# Designing a minibinder against nucleoside 2-deoxyribosyltransferase

Target, a bacterial nucleoside 2-deoxyribosyltransferase: MRIFIICSVRNVDAPYFDTVNAYARKLEIQGHRVHLPARDTNQNKPGITICRQNLENIRRADEVHIFYNGRSQGTHFDMGMAFSLGKPIVVVKNEPYGEGKSFPRMLDEWMVANGGTHSI

Starting minibinder: GDENVRVLLKRRKDRILVSVQEIPEGQKGGWIMVAGLSFKVKNVKDKEAIKKLAKKFEKKIIKAVKANGFELSEERKEKLLEVLKELIAQ

Computed backbone of the complex, before any changes:
Amino acid sequence: MRIFIICSVRNVDAPYFDTVNAYARKLEIQGHRVHLPARDTNQNKPGITICRQNLENIRRADEVHIFYNGRSQGTHFDMGMAFSLGKPIVVVKNEPYGEGKSFPRMLDEWMVANGGTHSI
Amino acid sequence: GDENVRVLLKRRKDRILVSVQEIPEGQKGGWIMVAGLSFKVKNVKDKEAIKKLAKKFEKKIIKAVKANGFELSEERKEKLLEVLKELIAQ
């Protein structure tokens, strides 16, 4: 499969970076083709160019895997693109939530929202 | 069985996609995937062939659940088998 990983690129520490890279390598060992923006998108380009490249790579992906970070603007932007394109998602990391609306709650809802998805 | 584990299944064209998910310890909500499986299925209409294939896929899913430290109840295993039969027959 082709997998696009939504994750934070800016303002991340070394343990976070190591975790995301290890996950990507695990998928590649399993035979998947992985696009990891911190590694595979040229981050020195203007923001509009980066967003266009991410859009094209999300469009080509079979699945989108998400390391959710509520403080990351880029994560929310990429999630919006994946959502509008109707991409299947896998949530690798989420955040706890209370009552009321939130993006972590929406991710739980998104995973089961499509007709024909069964939960056991 | 364990209420902190679930299995999501859906069919896309000639594949059944399976995600084994957990709620991490100490969290309220926030399902994450711990194992992914994909089974190729094409043009199966014979009732006995569907049953055999569903049992084969169920065994692989149960193995993945156990490998991640969880156990499905017998009731959930029965529901899993019925869902697999339904998805294979599509």

All the structures and changes in binding described here come from computation, not from measurement.

1. L9Y ranks worse than the starting design. It replaces a leucine in the binder's first strand with a larger aromatic side chain. Neither sequence settles into a reliable pose on the target, so there are no contacts to explain the difference. The starting design remains the current lead.

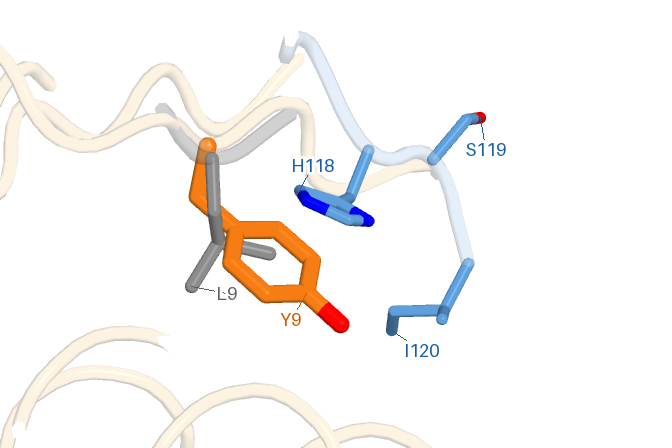
L9Y near target H118, S119 and I120, with the old binder laid onto the new pose, the old side chain in gray, the new one in orange and target residues in blue. Throughout, dashed lines are the polar contacts of just the one model drawn; the text follows the consensus of the predictions, so the two can differ.

2. With G36N, the modelled interface improves greatly. The binder had no dependable placement before, and now the asparagine, in its third strand, hydrogen bonds to K26 on a target helix. An amide can accept a hydrogen bond from lysine, and replacing glycine may also steady the strand. Either effect could help define the pose. This candidate becomes the current lead.

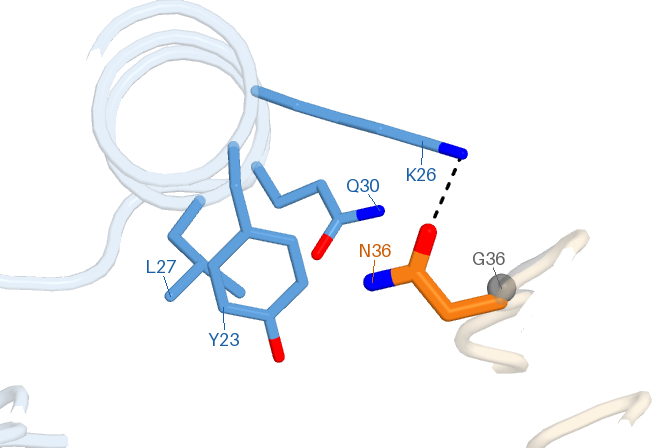
G36N with target Y23, K26, L27 and Q30, the old binder laid onto the new pose.

3. K10R makes the modelled interaction much stronger. Lysine and arginine at this first-strand position both form a salt bridge with target E63, though arginine's broad guanidinium group may suit the carboxylate better. Elsewhere, binder R12 now rests against target E63, binder R15 hydrogen bonds to the backbone of target Q30, and binder Q21 meets target M111.

Binder G30 and W31 give up backbone hydrogen bonds with target E95 and N94, while binder K28 is no longer close to the like charge of target R105. The gain may therefore reflect a wider adjustment of the interface. K10R joins G36N in the current lead.

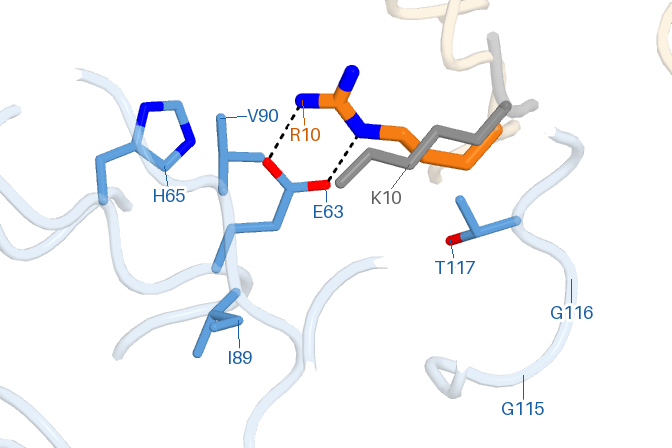
K10R with target E63, H65, V90 and nearby residues.

4. L87A leaves the ranking about where it was. The leucine, in the binder's second helix, lies against target H118, whereas alanine makes no lasting contact with the target. That bit of packing seems to contribute little, and the current lead is unchanged.

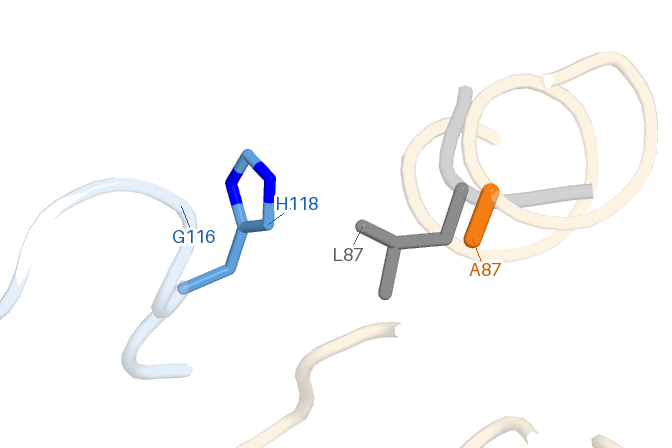
L87A with target G116 and H118.

5. G30R is predicted to destabilize the complex severely. In the current lead, this binder loop glycine makes a backbone hydrogen bond to target D108. Arginine lies against target E95 and P96 instead. Binder W31 also loses its backbone bond to target D108, binder Q27 leaves target P96, and binder R12 stops packing against target E63.

A new backbone hydrogen bond from binder N36 to target Q30 does not make up the difference. The loop probably needs glycine's small size or flexibility, and the substitution is dropped.

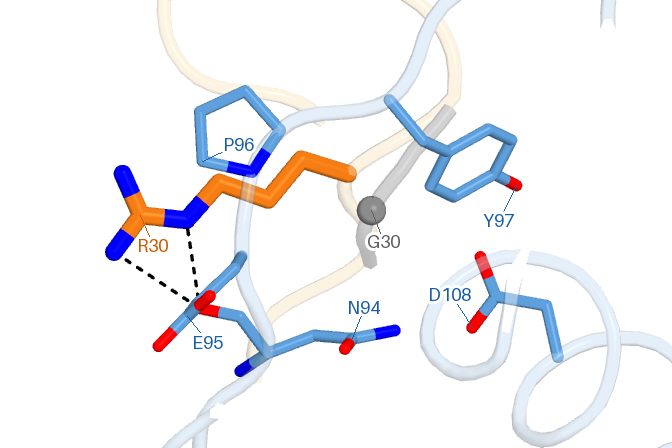
G30R with target N94, E95, P96, Y97 and D108.

6. R15P has no appreciable effect on the modelled interaction. Proline removes the hydrogen bond from this second-strand arginine to the backbone of target Q30 and offers no stable contact in return. Binder W31 also loses its backbone bond and packing with target D108. These contacts appear dispensable, but with nothing gained, the current lead keeps R15.

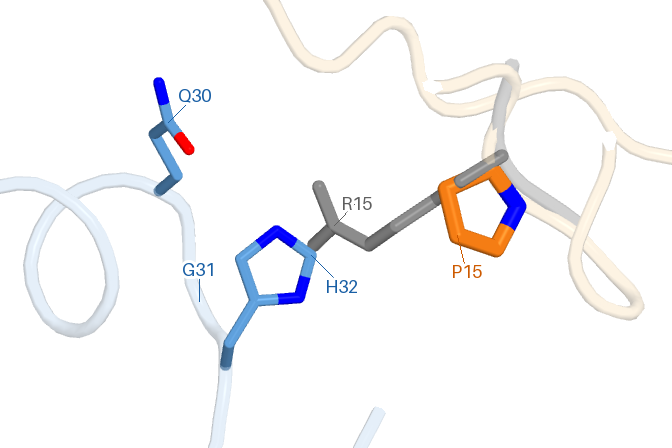
R15P with target Q30, G31 and H32.

7. The modelled interface deteriorates with G30A, though less than with arginine. Alanine contacts target P96 in place of glycine's backbone bond to target D108. Binder W31 loses its bond to that aspartate too, and binder R12 and Q21 no longer pack against target E63 and M111, respectively. Since even a methyl group carries a cost, the loop may rely on a backbone shape that glycine adopts most easily. G30 stays.

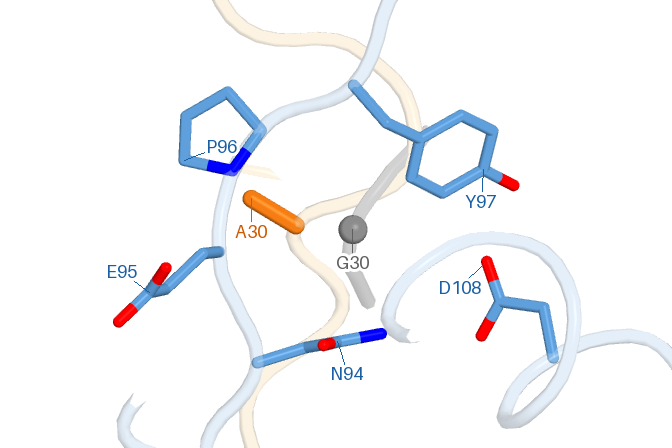
G30A with target N94, E95, P96, Y97 and D108.

8. R15Q ranks about level with the current lead. Glutamine could in principle replace arginine's hydrogen bond to the backbone of target Q30, but it only brushes target Q30 and H32. As with proline, losing the bond and the positive charge seems harmless. The substitution is not kept.

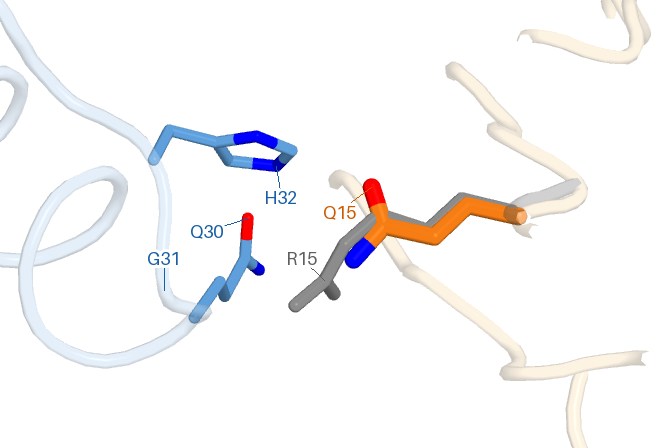
R15Q with target Q30, G31 and H32.

9. L8A is predicted neither to stabilize nor to destabilize the complex. The first-strand leucine sits against target M111 and S119, while alanine only grazes these and target T117 and H118. Binder W31 again loses its backbone bond to target D108. A large hydrophobic side chain is evidently optional here in the model, and the current lead stands.

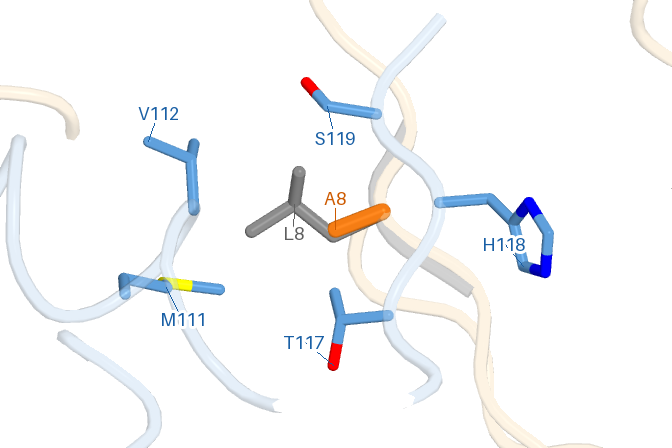
L8A with target M111, V112, T117, H118 and S119.

10. For V83N, the modelled interaction holds steady. The valine, in the binder's second helix, contacts target H118 and I120. Asparagine keeps that packing and adds a hydrogen bond to the histidine. Binder L9 also comes against target H118, while binder W31 loses its backbone bond to target D108. The new hydrogen bond may only repay the cost of taking an amide out of water. Valine is retained.

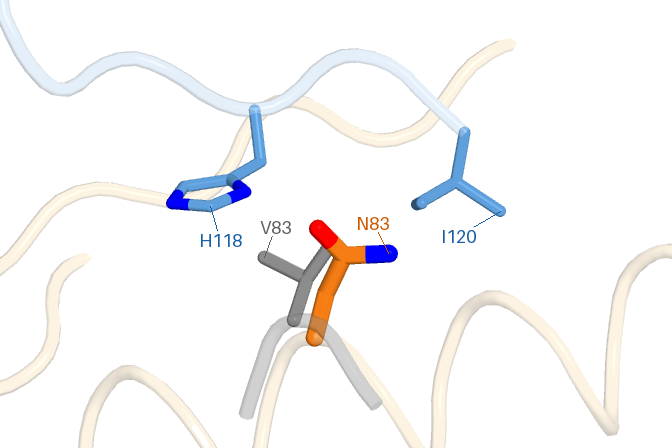
V83N with target H118 and I120.

11. M33I ranks far worse. Methionine, in the binder's third strand, nestles against target Y23 and V92 and pairs its backbone with V92. Isoleucine preserves the pairing but contacts target V90 and V92, leaving Y23 behind.

The hydrogen bond from binder N36 to target K26 disappears, as do those from binder R15 to target Q30 and binder W31 to target D108, although W31 gains a backbone bond with target N94. A shorter, branched side chain probably cannot fill this site as methionine does, so M33 stays.

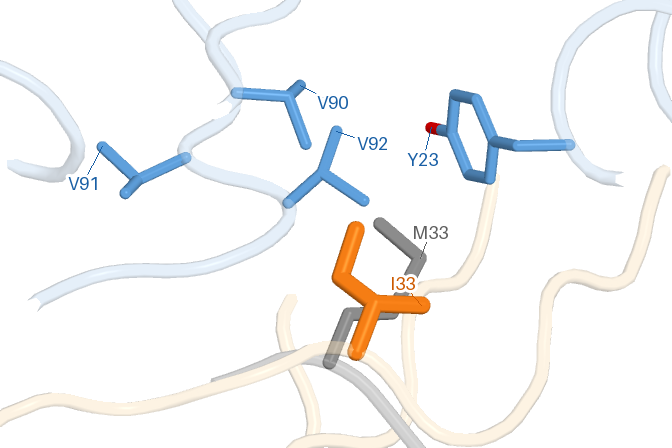
M33I with target Y23, V90, V91 and V92.

12. M33Y also makes the modelled interaction much weaker. Tyrosine keeps methionine's contacts with target Y23 and V92, including the backbone pairing, so reaching Y23 is not enough. Binder W31 loses its bond and packing with target D108, and binder N36 again loses its bond to target K26. Both replacements suggest that a slim, flexible side chain lets the strand seat properly. The current lead keeps methionine.

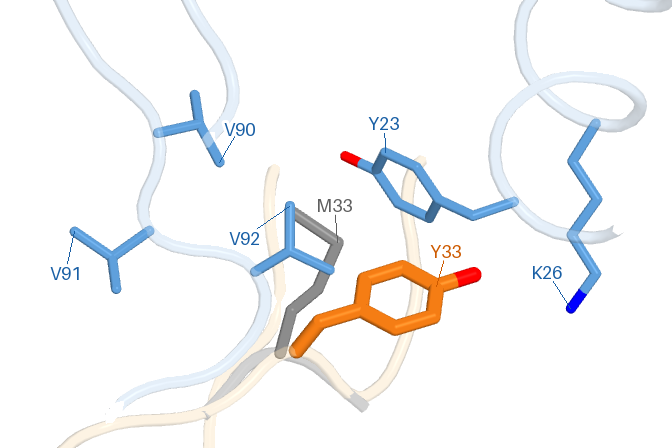
M33Y with target Y23, K26, V90, V91 and V92.

13. R12F is predicted to destabilize the complex. This first-strand arginine lies against target M1, E63 and P88 and forms a salt bridge with E63. Phenylalanine contacts target M1 and D62 but has no charge to offer an acidic neighbor, which is the likely problem. Binder R15 also loses its bond to target Q30, and binder N36 its packing against target K26. The candidate is set aside.

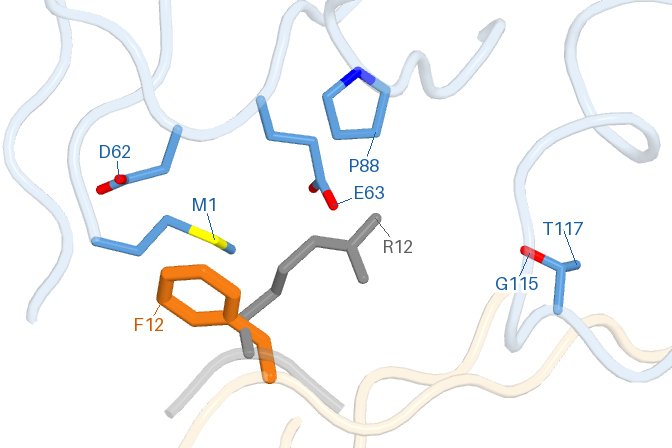
R12F with target M1, D62, E63, P88, G115 and T117.

14. K13R makes little difference to the ranking. Neither lysine nor arginine at this binder loop position keeps up any contact with the target. The swap that helps at position 10 has no steady partner here, and the current lead is unchanged.

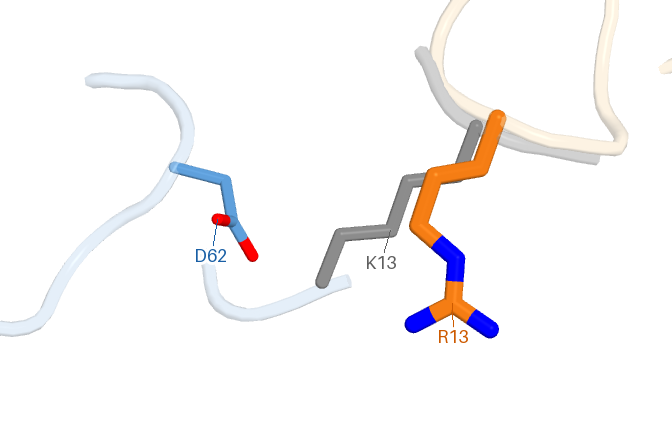
K13R with target D62.

15. With R12A, the modelled interface deteriorates sharply. Alanine only skims target M1, giving up the salt bridge with target E63 and nearly all of arginine's packing. Binder Q21 loses its hydrogen bond to the backbone of target V91, and binder N36 its packing against target K26. The penalty is larger than with phenylalanine, suggesting that both bulk and charge matter. R12 stays.

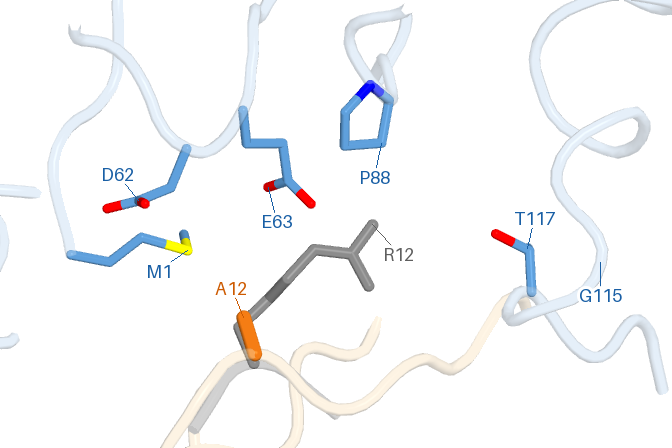
R12A with target M1, D62, E63, P88, G115 and T117.

16. R15L leaves the modelled interface about as good as before. Leucine makes only a glancing contact with target H32 in place of arginine's bond to the backbone of target Q30, and binder W31 loses its backbone bond to target D108. Proline, glutamine and leucine are all tolerated here, but none displaces the current lead.

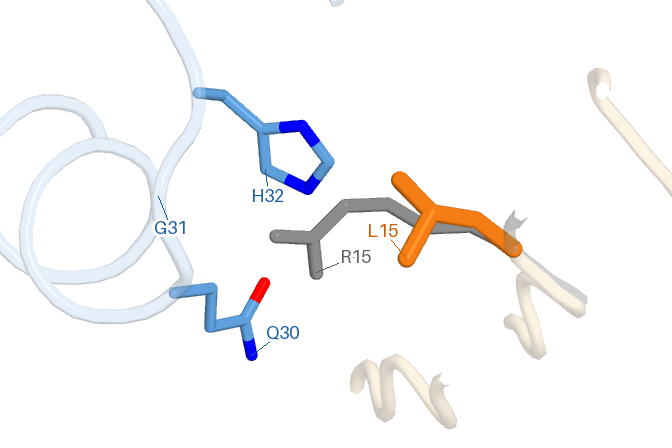
R15L with target Q30, G31 and H32.

17. L17Y ranks better. Leucine in the binder's second strand contacts target M1, and tyrosine reaches both M1 and H32, plausibly because its ring offers a broader surface. Binder R6 gains a salt bridge with target D108, and binder R12 a hydrogen bond to the backbone of target G115.

Binder R10 takes over the packing against target E63 from R12, which keeps its salt bridge. Binder R15's bond to target Q30 and binder Q21's packing against target M111 are lost. Some of the benefit may come from these shifts, and the substitution is kept.

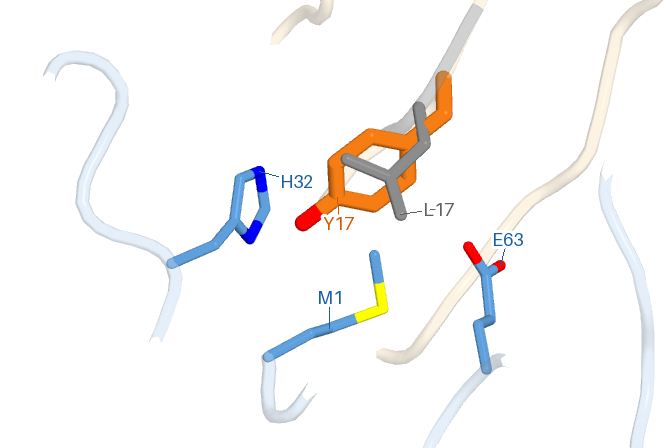
L17Y with target M1, H32 and E63.

The best design overall is K10R+L17Y+G36N, which ranks far better than the start and has a confidently predicted interface.

Its sequence: GDENVRVLLRRRKDRIYVSVQEIPEGQKGGWIMVANLSFKVKNVKDKEAIKKLAKKFEKKIIKAVKANGFELSEERKEKLLEVLKELIAQ

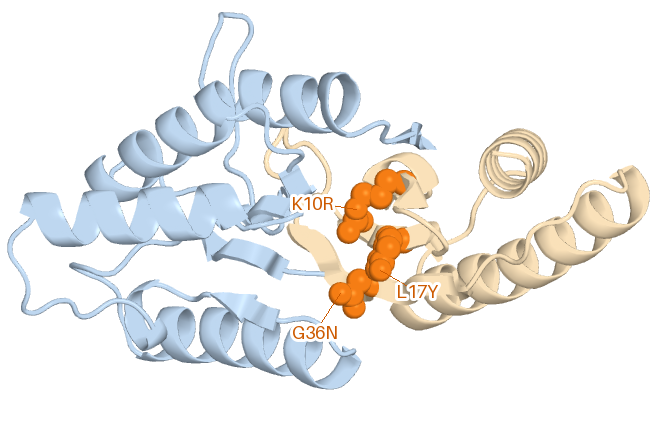
The whole final complex, with the target in pale blue, the binder in pale orange and the side chains that differ from the start as orange spheres.

## What this target wants from a binder

The predictions favor long, positively charged side chains at target E63, supplied by binder R10 and R12. Arginine does better than lysine at position 10, and better than phenylalanine or alanine at 12. Nearby, tyrosine at binder position 17 is preferred to leucine for covering target M1 and H32.

Against target Y23 and V92, the model favors flexible methionine at binder position 33. Along the same strand, it prefers asparagine to glycine at 36, where the amide hydrogen bonds to target K26 and Q30.

Backbone pairing runs through much of the final modelled interface. Binder V7 and L9 pair with target I120 and H118, binder M33 with target V92, and binder K28, G30 and W31 with target Y97, E95 and N94. Within that binder loop, the predictions favor glycine at 30.

Binder positions 8, 13, 15, 83 and 87 tolerate the substitutions tried, with no predicted gain. The changes to avoid, as far as the predictions go, are adding a side chain at 30, putting a branched or aromatic residue at 33, and removing the charge and reach of R12.